Shaping a nanobody against a PqqD family protein

A phenylalanine on a beta strand marks this site on the HPr-rel-A system PqqD family protein from Sulfuricella, where strand residues meet a largely hydrophobic helical surface. The binder is a nanobody, with variable loops CDR1, CDR2 and CDR3. Every structure and binding effect described here is computed, not measured.

Target sequence, possibly a single domain: MRLNQKWQVAAENELLYHSWGDEFVVYNGATGDTHLLGLAAAQVLLKLQQAPADTVSLAEWIAPLQQIEPDDEFVFFIEQILTDFDSLGIIEHTQL

Starting nanobody: EVQLVESGGGLVQAGGSLRLSCVASGIIIEDEFIAWYRQPPGNERDWVATIFQDQINYADSVKGRFTVSRDNAKNTLYLQMNSLEPEDTATYYCWDPLTPIWGQGTLVTVSS

Backbone model:
């Protein structure tokens, strides 16, 4: 049975946030890396700090904030953001 | 619906102090990422400070002079501005990226 896989901020990360113009800077205390994020990527990460979520739920939540429809193209856009965060070790799948 | 409403601006002499307020409704400010921005006349908005959970960060230009705090009982964020300089003249905004509506702001004018 396929469960909706949820993402969460990886437990070992210590993320420090601040805004910079219309972008965000995130420092990862665990890795020493600094990441420059656009608004949508920042919204994804801030939402995951509040609670774990799957790709479709994130797309449906964020699309209204961007005044767009959560169509397949937007879901794919959110998936790319999540894939990038996963490759950087910032997020992980939750344990079921 | 979510609102963040800024107040406390005014005219002050250089070297003076002001405290700005950001009153929230529709969200609980305690756990939210909230930023202070300012927009000097005729210029772009500049980041001033952020608060998120236990972390508070400041722009270099205000570090040591400005202090962010919150009163969770009043659902209000404060920006204490000390040692004000004419370059601090701006309209000040608070902002939550998860709203992401900007308010009307509160004008601070620092005269020399």
């Amino acid at each position: 049975m396929r469960l909706n896989q949820k993402w969460q901020v990886a437990a070992e990360n210590e993320l420090l946030y601040h805004s910079w113009g219309d972008e965000f800077v995130v420092y990862n205390g665990a890795t020493g890396d600094t990441h420059l994020l656009g608004l949508a990527a920042a919204q994804v990460l801030l939402k995951l700090q509040q609670a774990p979520a799957d790709t479709v739920s994130l797309a449906e939540w964020i699309a209204p904030l961007q005044q767009i429809e959560p169509d397949d193209e937007f879901v794919f856009f959110i998936e790319q953001i999540l894939t990038d965060f996963d490759s950087l070790g910032i997020i992980e799948h939750t344990q079921l | 619906e979510v609102q963040l409403v800024e107040s406390g601006g005014g005219l002050v002499q250089a070297g003076g102090s002001l405290r700005l307020s950001c009153v929230a409704s529709g969200i609980i400010i305690e756990d939210e990422f909230i930023a202070w921005y300012r927009q000097p006349p005729g210029n772009e908005r500049d980041w001033v400070a952020t608060i998120f959970q236990d972390q508070i960060n400041y722009a270099d230009s205000v570090k040591g002079r400005f202090t962010v705090s919150r009163d969770n009982a009043k659902n209000t964020l404060y920006l204490q501005m000390n040692s004000l300089e004419p370059e601090d003249t701006a309209t000040y905004y608070c902002w939550d990226p998860l709203t992401p509506i900007w308010g009307q702001g509160t004008l601070v004018t620092v005269s020399s």

Numbering runs sequentially along each chain, without an antibody scheme, so that phenylalanine is target Phe24. All mutations are in the binder, and each mutant is compared with the parent sequence, meaning the best design so far.

Q: Ile29 in CDR1 has no lasting target contact, while Pro97 in CDR3 rests on target Phe24 and hydrogen-bonds through its backbone to Gln43. What do I29L and P97I do to predicted binding?

A: They improve it, and both are kept. Leu29 stays uninvolved, but Ile97 retains the original contacts and also packs against target Leu39, Gln43 and Leu46. Better filling of this hydrophobic patch is the likely reason, although the mutations are not tested separately.

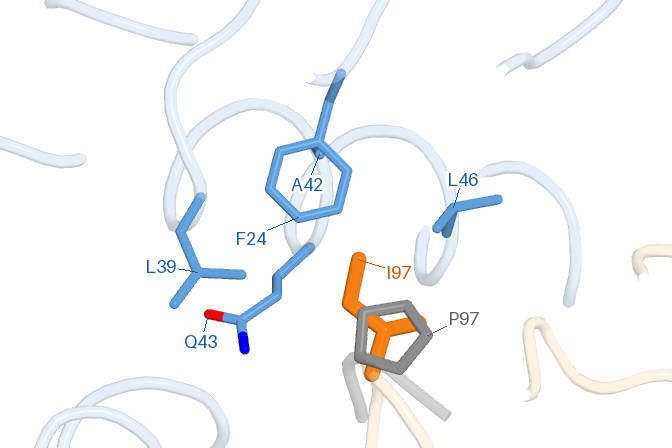
P97I beside target Phe24, Leu39, Gln43 and Leu46, with the old side chain gray, the new one orange and target residues blue. In every panel, a dashed line is a polar contact in that particular model; only those that persist from model to model count as bonds in the text.

Q: Thr99 in CDR3 only grazes target Leu65. Suppose T99L is introduced: what happens to binding?

A: It is predicted to improve, and Leu99 joins the parent sequence. Leucine also just brushes Leu65, and binder Glu32 loses a hydrogen bond to target Gln50, so the contacts do not explain the gain.

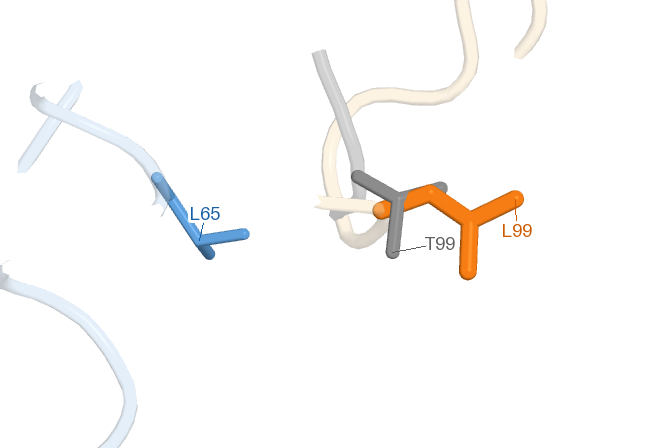
T99L beside target Leu65.

Q: Phe33 in CDR1 lies against target Ser19 and Phe24, and Phe52 in CDR2 against target Tyr17 and Leu46. Is the binder worse after F33L and F52I?

A: No, it is predicted to bind better, and both mutations carry forward. Leu33 touches target Phe24 and Leu46, while Ile52 keeps only Tyr17. Smaller aliphatic side chains may fit together here more comfortably than two rings.

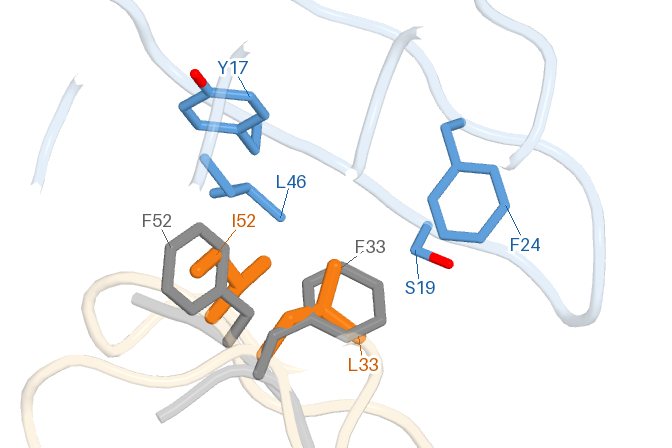
F33L and F52I with target Tyr17, Ser19, Phe24 and Leu46.

Q: Leu33 meets target Phe24 and Leu46, Ile52 meets Tyr17, and Ile97 sits in the patch around Phe24. Can L33F, I52Y and I97L be regarded as beneficial?

A: No, they are predicted to be strongly detrimental. The rings touch more of the target, but Leu97 misses target Leu39, and binder Gln53 loses its hydrogen bonds to the backbone of target Leu15 and Tyr17. Added bulk may shift CDR2 away from that strand.

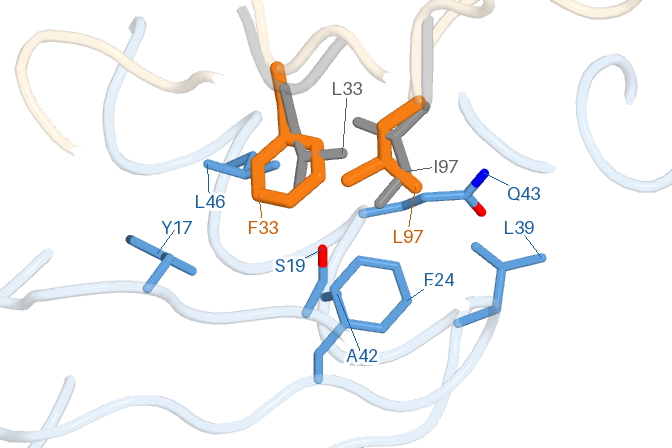
I97L and L33F with target Tyr17, Phe24, Leu39 and Leu46.

Q: Glu32 skims target Gln50, Leu98 lies on target Gln43, Leu46 and Trp61, and Leu99 grazes Leu65. How do E32P, L98F and L99Y affect modelled binding?

A: They impair it greatly. Pro32 reaches target Leu46 and Phe98 adds Lys47 and Gln50, while Tyr99 finds no stable partner. Binder Gln53 again loses its backbone partners, suggesting that extra helix contact comes at the strand's expense.

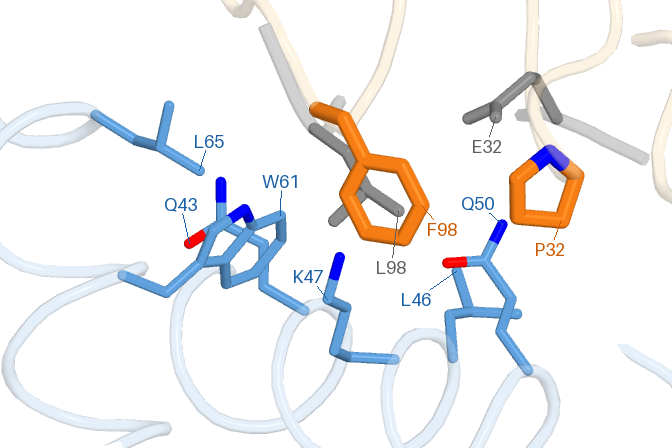
L98F and E32P with target Gln43, Leu46, Lys47, Gln50 and Trp61.

Q: Ile52 rests on target Tyr17, and Leu98 on target Gln43, Leu46 and Trp61. If I52L and L98I are introduced, what becomes of binding?

A: It is predicted to weaken sharply, with no reliable bound arrangement. Leucine and isoleucine differ only in where they branch, so shape may matter as much as hydrophobicity at one or both positions.

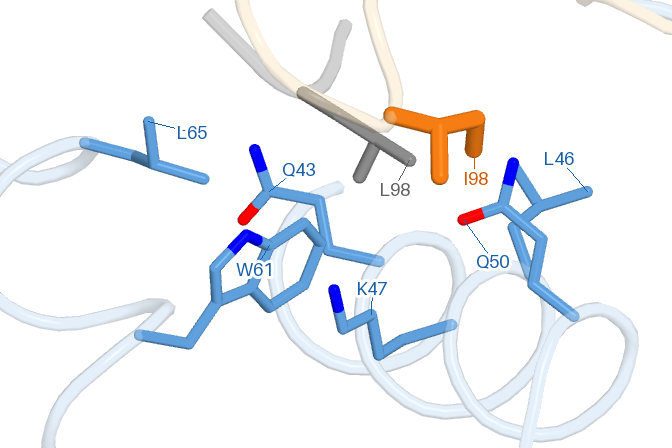
L98I with target Gln43, Leu46 and Trp61.

Q: Glu32 is at the fringe of target Gln50, and Asn57 in CDR2 leans on target Trp20. Do E32D and N57I make a worse binder?

A: Yes, a far worse one is predicted. Asp32 gains a hydrogen bond to target Gln50 and Ile57 still touches Trp20, so the contacts offer no clear explanation. Isoleucine does remove a polar group from beside the target strand.

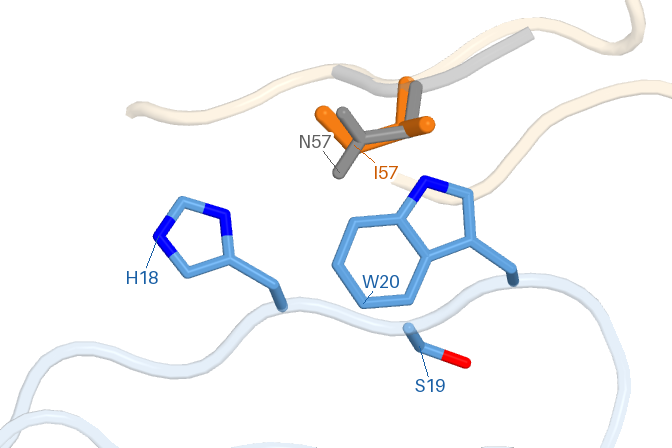
N57I with target His18, Ser19 and Trp20.

Q: Leu33 contacts target Phe24 and Leu46, Thr50 in CDR2 contacts target Ser19, and Gln53 hydrogen-bonds to the backbone of target Leu15 and Tyr17. Are L33W, T50Y and Q53E beneficial?

A: No, they are predicted to be very harmful, and the complex cannot be modelled with confidence. Two large rings may crowd the interface, and glutamate cannot donate hydrogen bonds as glutamine does.

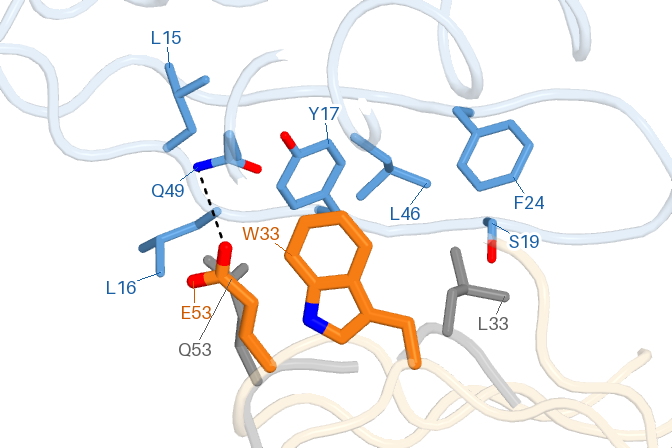
L33W and Q53E with target Leu15, Tyr17, Phe24 and Leu46.

Q: Binder Thr50 sits against target Ser19, and Leu99 brushes target Leu65. What is the predicted effect of T50Q and L99I?

A: Binding is badly impaired, and no dependable pose emerges. Glutamine may be too long for the space beside Ser19, though the altered branching at binder position 99 could also contribute.

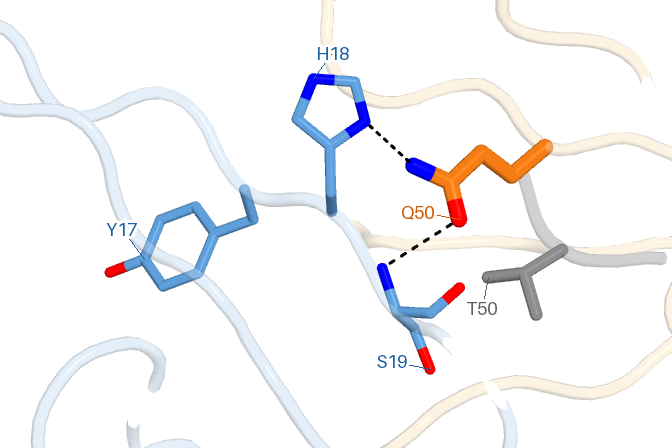
T50Q with target Tyr17, His18 and Ser19.

Q: Asn57 touches target Trp20, Leu99 grazes target Leu65, and Pro100 packs against that same leucine. Suppose the mutant carries N57I, L99Q and P100A: how does it bind?

A: Much more weakly, by prediction, with its placement left uncertain. N57I now appears in a second poor mutant, but replacing leucine and a rigid proline could equally unsettle CDR3.

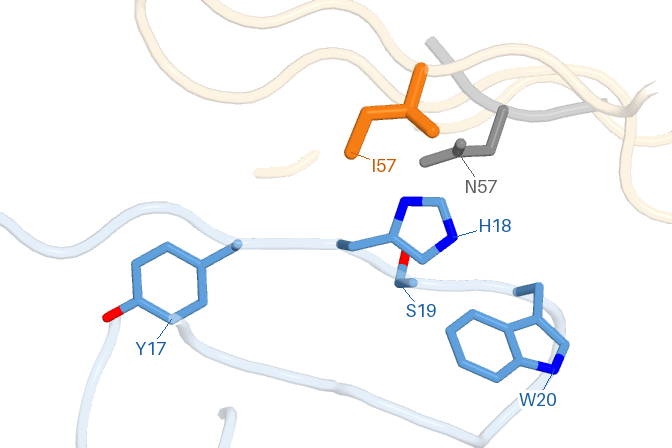
N57I with target Tyr17, His18, Ser19 and Trp20.

Q: Glu32 lightly touches target Gln50, and Leu33 bridges target Phe24 and Leu46. Is binding worse after E32T and L33E?

A: Yes, it is expected to be much worse. Thr32 has no persistent contact, Glu33 keeps only target Leu46, and binder Ile97 loses its packing on target Leu39, Gln43 and Leu46. A charge beside the hydrophobic patch probably disturbs the fit.

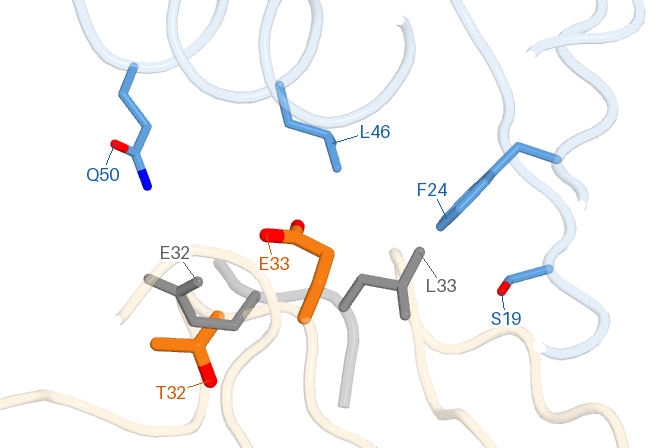
L33E and E32T with target Phe24, Leu46 and Gln50.

Q: With Leu33 on target Phe24 and Leu46, and Gln53 bonded to the target strand's backbone, can L33Y and Q53L be counted as helpful?

A: No, the prediction is a large loss. Tyr33 trades target Phe24 for Gln50, and Leu53 lies against target Tyr17 and Gln49 without the hydrogen bonds. Binder Ile97 also loses packing on target Leu39 and Gln43, so both strand and helix contacts appear compromised.

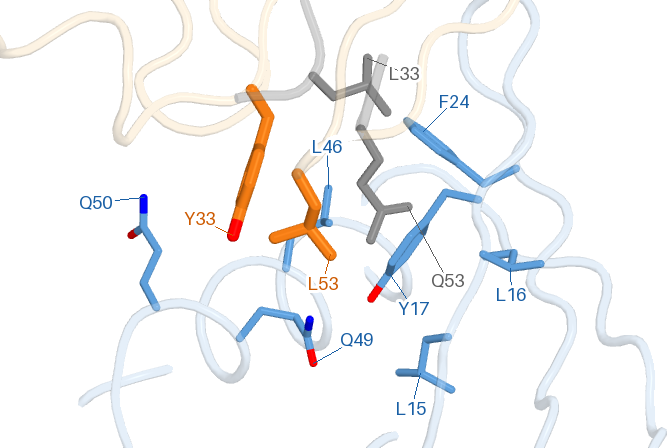
L33Y and Q53L with target Leu15, Tyr17, Phe24, Leu46 and Gln49.

Q: In CDR2, Thr50 touches target Ser19, Asp54 has no regular partner, and Gln55 skims target Tyr17 and His18. What do T50S, D54E and Q55N do to predicted binding?

A: They improve it, and all three enter the parent sequence. Ser50 stays on target Ser19 and Glu54 remains free, while Asn55 hydrogen-bonds to the Tyr17 backbone and packs on His18. Binder Leu33 and Ile52 pick up target Ser19 and His18, respectively. The shorter side chains at 50 and 55 may let the loop settle closer to the strand.

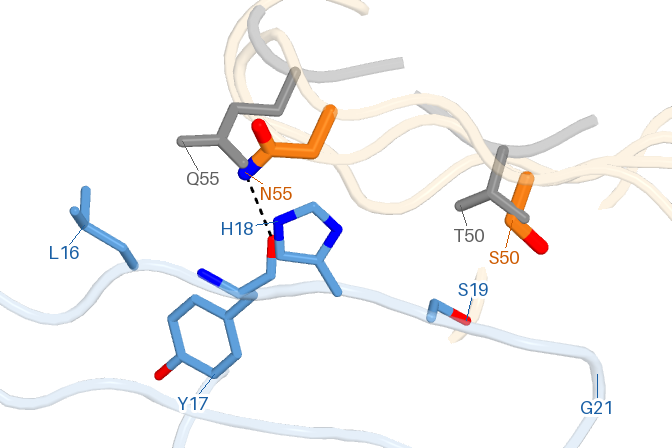
Q55N and T50S with target Tyr17, His18 and Ser19.

Q: Ile52 now covers target Tyr17 and His18, and Leu98 touches target Gln43 and Leu46. What would I52V and L98I do to binding?

A: They are predicted to weaken it greatly. Val52 keeps the same partners, but Ile98 exchanges target Gln43 for Gln50. Branching nearer the backbone may suit this helix poorly, consistent with the earlier L98I mutant, although both also change position 52.

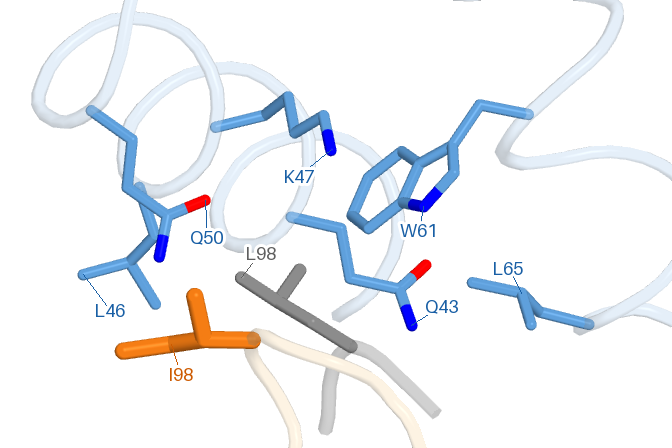
L98I with target Gln43, Leu46 and Gln50.

Q: Ser50 meets target Ser19, Ile52 meets target Tyr17 and His18, and Leu99 grazes target Leu65. Is the binder worse once S50T, I52F and L99T restore the starting residues?

A: Yes, its modelled binding is far poorer. Thr50 keeps target Ser19, Phe52 swaps His18 for Leu46, and Thr99 makes no lasting contact. Binder Gln53 loses its bond to the target Leu15 backbone, again suggesting a looser hold on the strand.

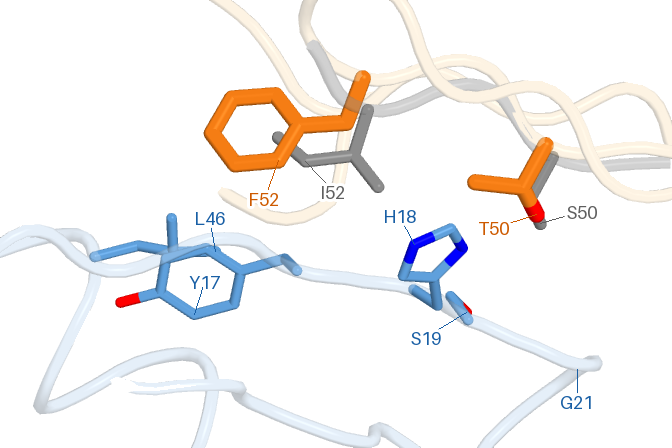
I52F and S50T with target Tyr17, His18, Ser19 and Leu46.

Q: Ser50 touches target Ser19, Asn55 bonds to the target Tyr17 backbone, and Asn57 now hydrogen-bonds to target His18, Trp20 and the Ser19 backbone. Are S50Y, N55D and N57Q beneficial?

A: No, they are predicted to be highly detrimental, leaving no trustworthy pose. Tyrosine adds bulk, aspartate removes a hydrogen-bond donor and glutamine lengthens the reach; any of these could upset this polar network.

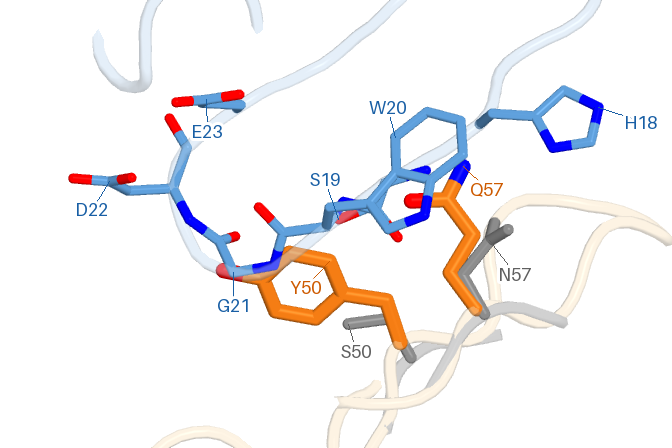
N57Q and S50Y, with the mutant laid onto the parent's pose, beside target His18, Ser19, Trp20 and Gly21.

Q: Leu33 contacts target Ser19, Phe24 and Leu46, Ile97 occupies the patch around Phe24, and Pro100 rests on target Leu65. How do L33S, I97L and P100W change predicted binding?

A: They impair it severely, and the binder has no convincing placement. Serine probably leaves hydrophobic surface uncovered, while the other mutations reshape CDR3; their shares cannot be separated.

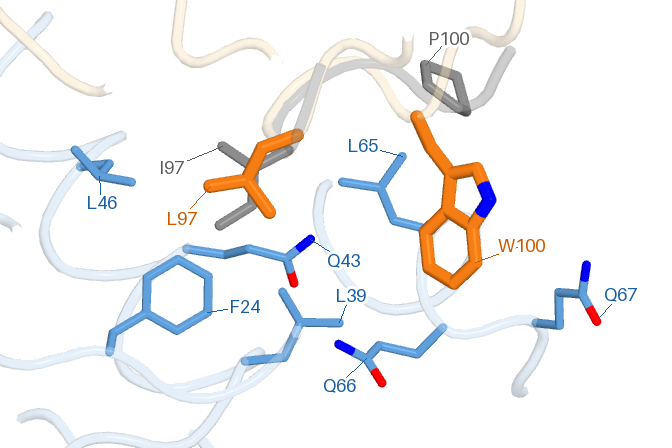
I97L and P100W with target Phe24, Leu39, Leu46 and Leu65.

Q: Ile97 packs against target Phe24, Leu39, Gln43 and Leu46, with a backbone hydrogen bond to Gln43. Suppose I97F is introduced alone: what happens?

A: Binding is predicted to fall steeply. Phe97 keeps the hydrogen bond and target Phe24 and Leu39, but gives up packing on Gln43 and Leu46 and reaches Gly21. Binder Leu33 also loses target Ser19 and Leu46. The ring seems the wrong shape for the space isoleucine fills.

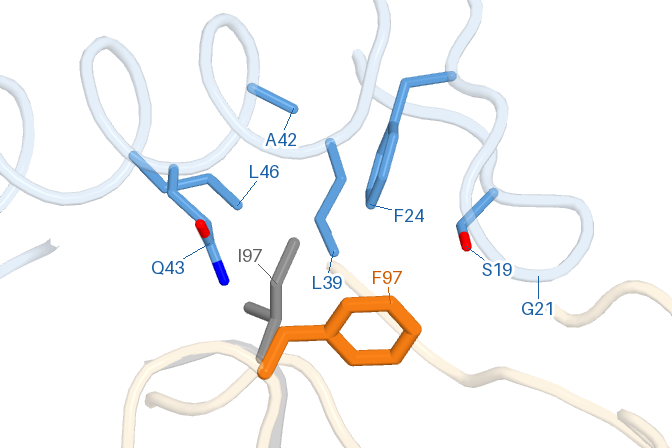
I97F with target Gly21, Phe24, Leu39, Gln43 and Leu46.

The best design overall carries I29L, F33L, T50S, F52I, D54E, Q55N, P97I and T99L. Its predicted binding is far better than that of the starting nanobody, and its interface is modelled confidently.

Final nanobody: EVQLVESGGGLVQAGGSLRLSCVASGIILEDELIAWYRQPPGNERDWVASIIQENINYADSVKGRFTVSRDNAKNTLYLQMNSLEPEDTATYYCWDILLPIWGQGTLVTVSS

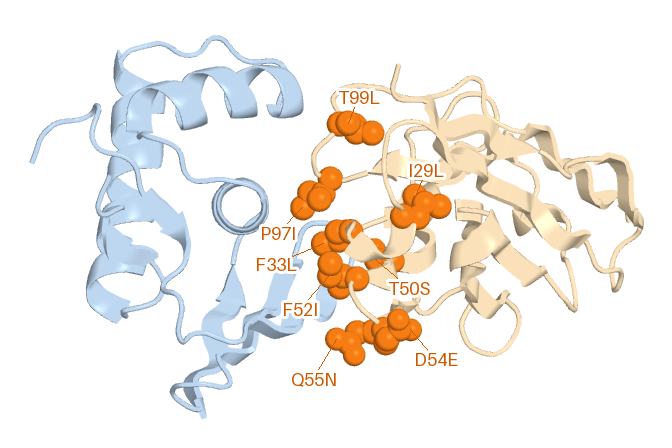
The final complex, with the target pale blue, the binder pale orange and side chains that differ from the start as orange spheres.

The predictions favor medium-sized aliphatic side chains on the target's hydrophobic face: binder Ile97 among Phe24, Leu39, Gln43 and Leu46, supported by Leu33 and Leu98, with Pro100 on target Leu65. Binder Leu99 is favored over threonine despite its slight contact.

Along the target strand from Leu15 to Trp20, they favor neutral amides at binder Gln53, Asn55 and Asn57 that can hydrogen-bond to the backbone, together with a small Ser50, Ile52 over target Tyr17 and His18, and framework Trp47 against target Trp20 and Gly21.

They disfavor phenylalanine at binder position 97 most directly. On the weaker evidence of combined mutations, they also argue against rings at 33, 50, 52 and 98, charge at 33, long side chains at 50, isoleucine at 57 or 98, and extra packing that costs the hydrogen bonds to the strand.